# Designing a minibinder against a bacterial SH3 domain-containing protein

The target was an SH3 domain-containing protein from Betaproteobacteria, or possibly one domain of it: MKKVSILLLAMFFTYPVFAKEFKTGTYFVKETALEERLAPNPKGKVTNRIYRQQKVDVLEVKGNWGRVSKYYDGEVEGEKGQVARWVLIKGLSTTRPSDLAQPTIKSDPRILKDAIPKVGENGLNENDIKILYKGATKFLNSGQCANVEYADKSVSKPNTYFVNCGGPNIFFTPSDL

The starting design was a minibinder of 64 residues: GIKKFEEYPTPEEFAKDILATAEDPNATSDEVGYARRVFYEYFNELSPEAKQELKEAFKKRLAQ

Predicted structure:
């Protein structure tokens, strides 16, 4: 343990300037997901998320936090006064991050092109994509769907997914599979 | 950008913003993808006319 610390400390000590000056402007989400908070600090209530590769405008900077929405009436969020949504700027990049590696999934022509997101899209991980394929296959095999037009994880319902087959959405949880 | 669904006065105004994003030549593929996600999430709230118009807009956009 001791033999590593001295060399690492010397390297840190010689690093000239760490802090990057954060600016307003156009960014892309570099993390899989970023929490949007009602205040520019870690205790701010999380109300929304933005996802990898989404383009966002940073409208105001406070320390490490960027405001990514206009100010609005906080009553919508159960708060008094004007609020806005803030994210950690270090989770953003000025360049669009590259696509993530994708799992191998068995092809099914009843699942239409672009019906199911890729890993990294909409904040989805590999397990989410597998759940979507399992759900889509279940509803195709049961005859509830002839084709799957779209499937995704719900933004509004926790631990919930949905399949659209041209009509009303079929919502399900992983335990329904 | 696209607001939370409940921040729109009507589902029609929500659909209008979704359409604007789908047709915006400056929107990134990820912005279009997000617009499509929320369109389908709230699919049941939209008129038949809005559903058809948005499906066509996304079909055209994704074919580019």
């Amino acid at each position: 343990m001791k033999k590593v610390s001295i060399l690492l400390l010397a390297m840190f000590f010689t690093y000239p300037v760490f802090a990057k000056e954060f600016k307003t402007g156009t960014y892309f989400v570099k993390e899989t997901a970023l929490e949007e908070r009602l205040a520019p600090n870690p205790k701010g209530k999380v109300t929304n998320r933005i996802y990898r590769q989404q383009k966002v405008d940073v409208l105001e900077v406070k320390g490490n936090w960027g405001r990514v929405s206009k100010y609005y009436d906080g009553e919508v969020e159960g708060e008094k006064g004007q609020v806005a949504r803030w994210v950690l700027i270090k989770g953003l990049s000025t360049t669009r991050p590259s696509d993530l590696a994708q799992p191998t999934i068995k092809s099914d022509p009843r699942i239409l092109k672009d019906a199911i997101p890729k890993v990294g899209e909409n904040g989805l991980n590999e397990n989410d994509i597998k759940i979507l394929y399992k759900g889509a296959t279940k509803f195709l095999n049961s005859g509830q769907c002839a084709n799957v037009e779209y499937a995704d994880k719900s933004v509004s319902k926790p631990n919930t997914y949905f399949v659209n087959c041209g009509g009303p959405n079929i919502f399900f949880t992983p335990s329904d599979l | 950008g696209i607001k939370k669904f409940e921040e729109y006065p009507t589902p029609e105004e929500f659909a209008k913003d979704i359409l604007a994003t789908a047709e915006d030549p400056n929107a990134t593929s990820d912005e279009v993808g997000y617009a499509r996600r929320v369109f389908y999430e709230y699919f049941n709230e939209l008129s038949p006319e809005a559903k058809q118009e948005l499906k066509e807009a996304f079909k055209k956009r994704l074919a580019q």

The binder met the site mainly through its second helix. That helix lay across target strands carrying Glu149, Tyr150, Asp152, Phe162 and Asn164, bordered by loops carrying Asp114, Asn122, Ser154, Val155, Ser156 and Asn169. Each candidate was made from the best design so far, called the parent, and compared with it. All structures and outcomes here are a model's predictions, plausible but never checked by experiment.

## 1. Glu31→Leu and Glu41→Lys

The first candidate combined Glu31→Leu with Glu41→Lys, and its predicted affinity was far lower. Binder Glu31 had rested against target Lys55, while Glu41 had hydrogen-bonded to the target's Ser154 and Ser156 side chains and to the backbone of Val155 and Ser156.

After the substitutions, the binder could not be placed reliably. Lysine cannot accept hydrogen bonds as a carboxylate does, which made position 41 the likelier cause, though neither change was tested alone.

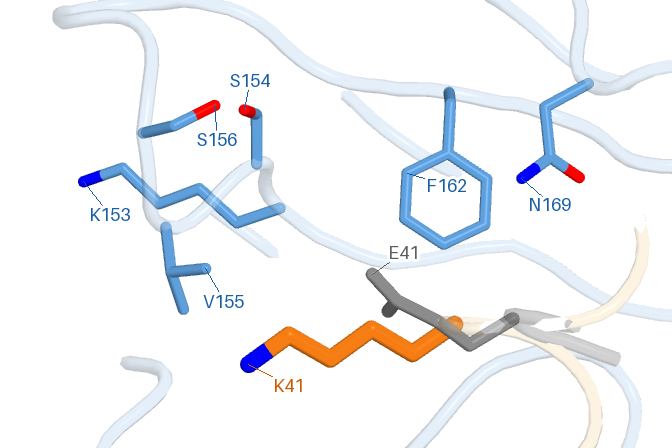
Glu41→Lys is shown with the old side chain in gray, the new one in orange, and target residues including Ser154, Val155 and Ser156 in blue. Here and below, any dashes link polar atoms that lie close in one sampled model; the discussion ignores those that don't recur across predictions.

## 2. Asp30→Glu and Tyr40→Leu

With Asp30→Glu and Tyr40→Leu, the design came out far behind in the prediction. Binder Tyr40 had hydrogen-bonded to target Glu149 and lain against Tyr150, Phe162 and Asn164. Of those partners, leucine kept only Tyr150.

Binder position 30 also lost its salt bridge to target Arg96, and in a shifted pose the new glutamate sat near the like charge of target Glu36. Either substitution could have been costly.

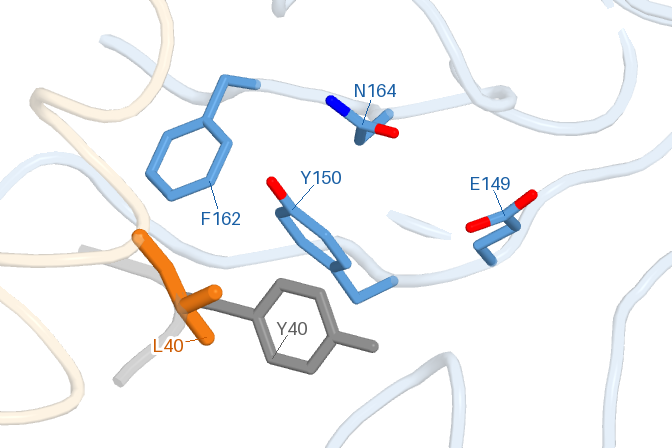
Tyr40→Leu is shown beside target Glu149, Tyr150, Phe162 and Asn164.

## 3. Tyr40→Lys

On its own, Tyr40→Lys lowered the predicted affinity. Lysine still reached target Tyr150 and Phe162, but the contacts with Glu149 and Asn164 disappeared and the pose shifted. No salt bridge to Glu149 formed despite the opposite charges, suggesting that a flat ring with a hydroxyl suited this surface better than a flexible cation.

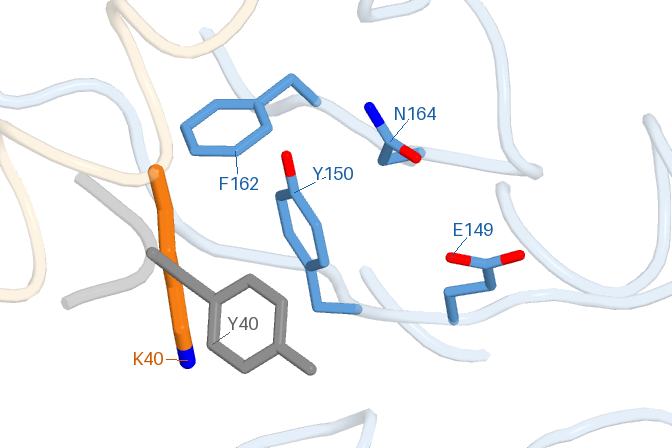
Tyr40→Lys appears among target Glu149, Tyr150, Phe162 and Asn164.

## 4. Tyr42→Phe

The candidate carrying Tyr42→Phe came out ahead in the prediction and became the parent. Tyrosine had only grazed target Ser156, and phenylalanine made similarly faint contact with Val155 and Ser156. Removing the hydroxyl made this edge of the interface less polar, but the contacts did not explain the gain.

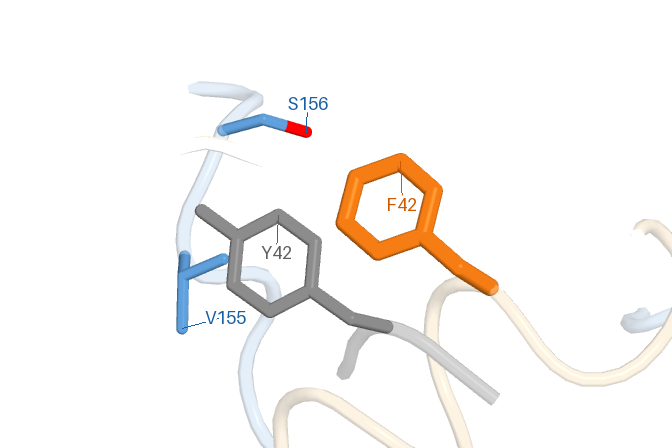
Tyr42→Phe is drawn next to target Val155 and Ser156.

## 5. Arg37→Ala

Predicted affinity was far lower after Arg37→Ala. In the parent, binder Arg37 formed a salt bridge with target Asp152, hydrogen-bonded to the backbone of Asn122 and leaned on Val155. Alanine's methyl group scarcely reached the surrounding target residues. The likely problem was that the substitution vacated this space and offered nothing in place of the lost interactions.

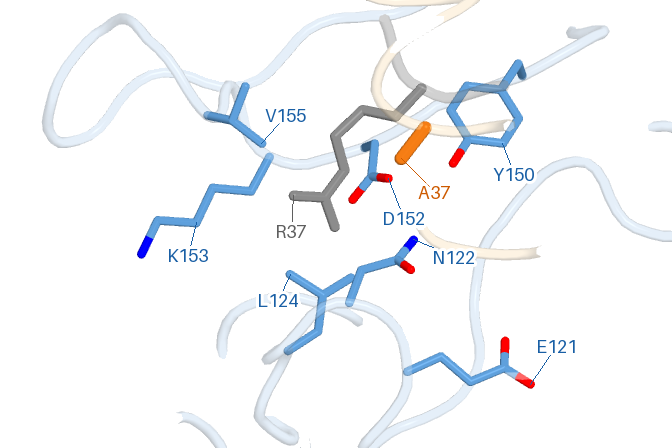
Arg37→Ala is shown with target residues including Asn122, Tyr150, Asp152 and Val155.

## 6. Arg37→Ser and Phe42→Val

Pairing Arg37→Ser with Phe42→Val left the candidate far behind the parent in the prediction. Serine hydrogen-bonded to target Asp152 but lost Asn122 and Val155, valine made no lasting contact with the target, and the pose shifted. The result fitted the idea that a small residue underfilled position 37, although the change at 42 may have contributed.

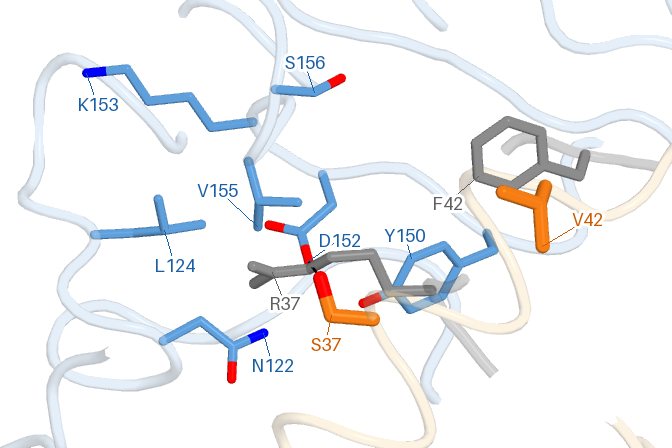
Arg37→Ser and Phe42→Val appear near target Asn122, Asp152, Val155 and Ser156.

## 7. Arg36→His

The substitution Arg36→His gave a much lower predicted affinity. Binder Arg36 had spanned target Tyr150 and Asp114, donating a hydrogen bond to the latter's backbone. Histidine kept only Tyr150, and binder Leu62 also lost touch with Asp114. Arginine's length probably allowed it to reach a loop that the shorter histidine could not.

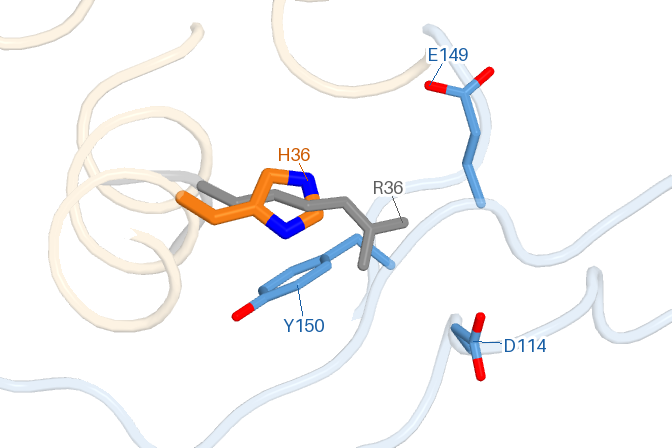
Arg36→His is drawn with target Asp114, Glu149 and Tyr150.

## 8. Arg37→Glu

Reversing a charge with Arg37→Glu put the design far behind in the prediction. No dependable pose emerged, so there were no new contacts to inspect. In the parent's arrangement, glutamate would have faced target Asp152, plausibly turning an attraction into a repulsion.

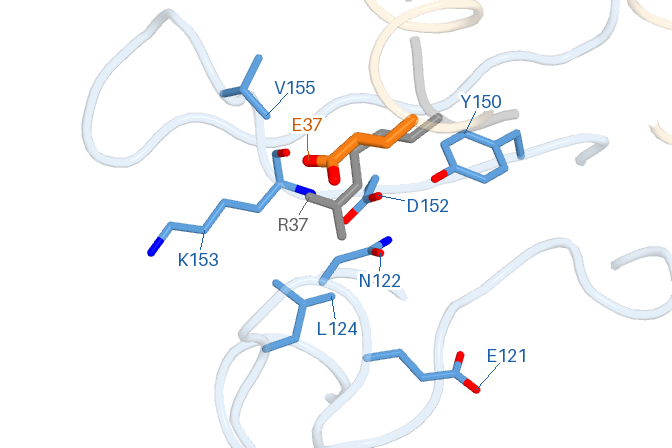
Arg37→Glu is shown with target residues including Glu121, Asn122, Asp152 and Val155.

## 9. Tyr40→Glu

For Tyr40→Glu, predicted affinity was far lower than the parent's. The binder adopted a different pose, in which the glutamate hydrogen-bonded to target Ser154 and the backbone of Val155, both partners of binder Glu41 in the parent. The tyrosine's contacts with target Glu149, Tyr150 and Asn164 were gone. Losing the ring and placing an acid near Glu149 may both have disfavored the original arrangement.

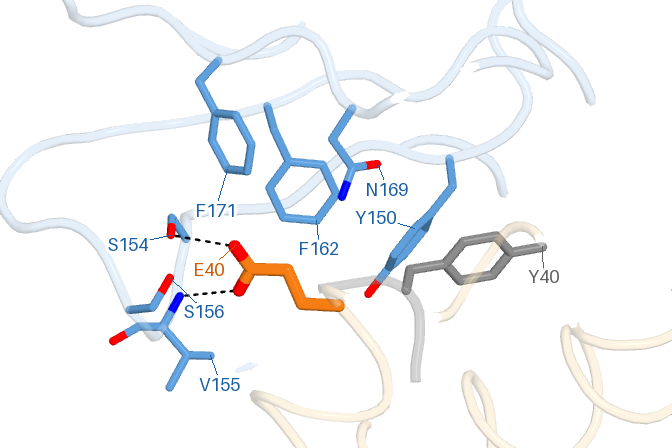
Tyr40→Glu appears beside target Ser154, Val155, Phe162 and Asn169.

## 10. Tyr34→Trp and Leu62→Glu

This candidate carried Tyr34→Trp and Leu62→Glu, and it came out far behind in the prediction. At binder position 34, both rings merely brushed the target near Val155. Leu62, on the binder's third helix, had rested against target Asp114, whereas glutamate held no stable contact there, perhaps because the two acids repelled each other.

Binder Arg36 also lost its packing against Asp114, and Arg37 its hydrogen bond to target Asn122. These losses could not be assigned to either substitution alone.

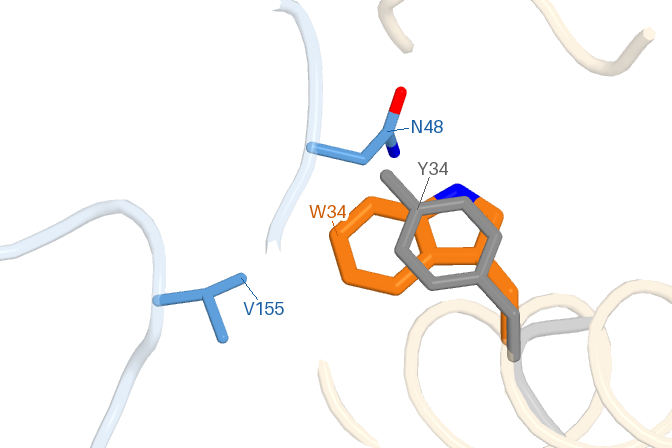
Tyr34→Trp is shown with target Asn48 and Val155, the old binder being laid onto the new pose.

## 11. Arg37→Tyr

Introducing a ring through Arg37→Tyr made the predicted affinity much lower. Tyrosine lay against target Asn122, Asp152 and Val155, but made neither the salt bridge nor the hydrogen bond that arginine had. The backbone of binder Glu41 also lost its hydrogen bond to target Asn169. Bulk alone was apparently not enough at position 37.

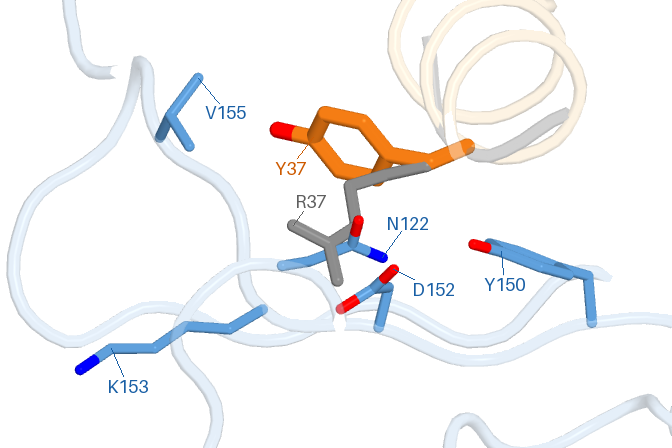
Arg37→Tyr is drawn near target Asn122, Asp152 and Val155, with the old binder superimposed on the new pose.

## 12. Arg37→Phe

The Arg37→Phe candidate finished far behind the parent in the prediction. Phenylalanine touched the same target residues as tyrosine had, and the pose shifted. Binder Tyr40 lost its packing against target Glu149, while Glu41 lost contacts with target Phe162 and Asn169. Together, the aromatic variants suggested that a broad, rigid ring fitted poorly here and disturbed its neighbors.

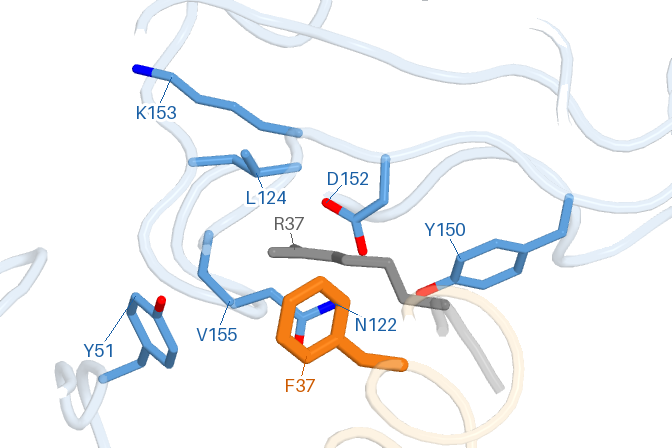
Arg37→Phe appears among target Asn122, Tyr150, Asp152 and Val155.

## 13. Val38→Leu

With Val38→Leu, predicted affinity was lower. Neither residue made a persistent contact with the target, and binder Asn44 even gained a hydrogen bond to the backbone of target Asn169. The contacts therefore left the decline unexplained.

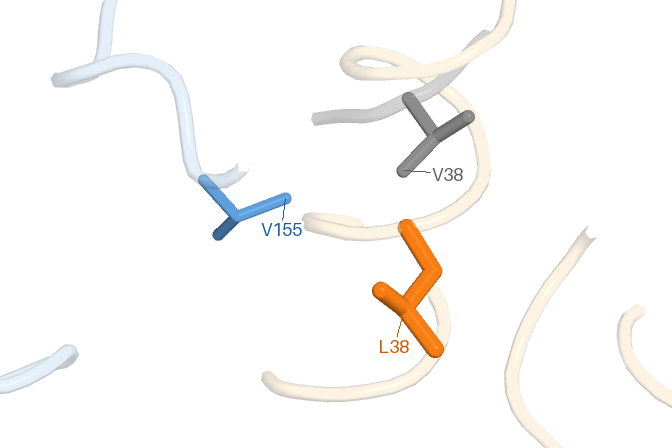
Val38→Leu is shown with target Val155.

## 14. Phe43→Leu

The substitution Phe43→Leu gave a higher predicted affinity and joined Phe42 in the new parent. Phenylalanine had skimmed target Asn164, Gly166 and Gly167, and leucine sat just as lightly by Asn164 and Asn169. Binder Lys55 lost its packing against target Glu149. Nothing in these changes clearly accounted for the improvement.

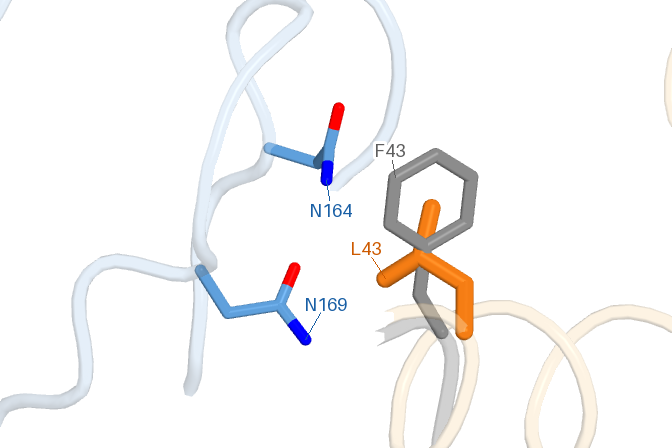
Phe43→Leu is drawn beside target Asn164 and Asn169, with the old binder overlaid on the new pose.

## 15. Arg37→Leu and Asn44→Asp

Together, Arg37→Leu and Asn44→Asp came out ahead in the prediction, and both were kept. Leucine gave up the salt bridge to target Asp152 and the hydrogen bond to Asn122. However, it still nestled against Asn122, Asp152 and Val155, and it added packing against Tyr150 and Phe162. Binder Asp44, like the asparagine before it, made only glancing contact near target Pro168 and Asn169.

A branched aliphatic side chain may have filled the space at position 37 well enough to replace arginine's polar interactions, which the small and aromatic residues had not done. Leucine was never tested without Asp44, though, so the gain belonged to the pair.

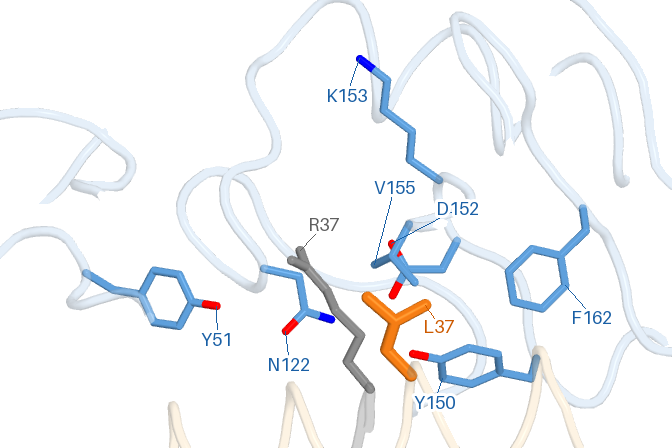
Arg37→Leu is shown among target Asn122, Tyr150, Asp152, Val155 and Phe162.

## The resulting design and what the target favored

The best design overall had this sequence: GIKKFEEYPTPEEFAKDILATAEDPNATSDEVGYARLVFYEFLDELSPEAKQELKEAFKKRLAQ

It carried Arg37→Leu, Tyr42→Phe, Phe43→Leu and Asn44→Asp. Its predicted affinity was far higher than that of the starting design, and its interface was modelled with confidence.

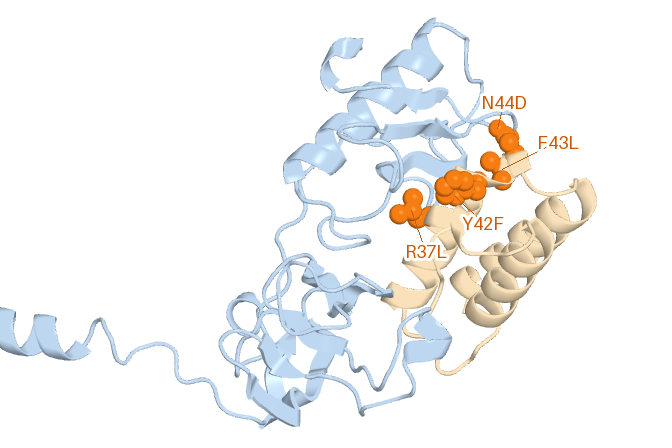
The whole final complex is shown with the target in pale blue, the binder in pale orange, and the side chains that differ from the start as orange spheres.

The predictions favored an interface carried by binder positions 36, 37, 40 and 41. At 36 they favored arginine, long enough to join target Tyr150 to the backbone of Asp114. At 37 they favored a sizeable, nonaromatic side chain: arginine paired with target Asp152 or, alongside binder Asp44, leucine reaching target Tyr150 and Phe162. At 40 they preferred tyrosine, with its ring against those same aromatic residues and a hydrogen bond to target Glu149. At 41, on the evidence of the contacts and a paired substitution, they favored glutamate facing the target's loop from Ser154 to Ser156.

Around this core, binder Lys55 and Leu62 added contacts with target Glu149 and Asp114, respectively, while Phe42 and Leu43 were preferred for reasons the contacts did not reveal. The predictions argued against histidine at 36, against small, aromatic or acidic residues at 37, against leucine at 38, and against giving up the ring at 40. More tentatively, because the changes came in pairs, they also disfavored a positive charge at 41 and an acid at 62.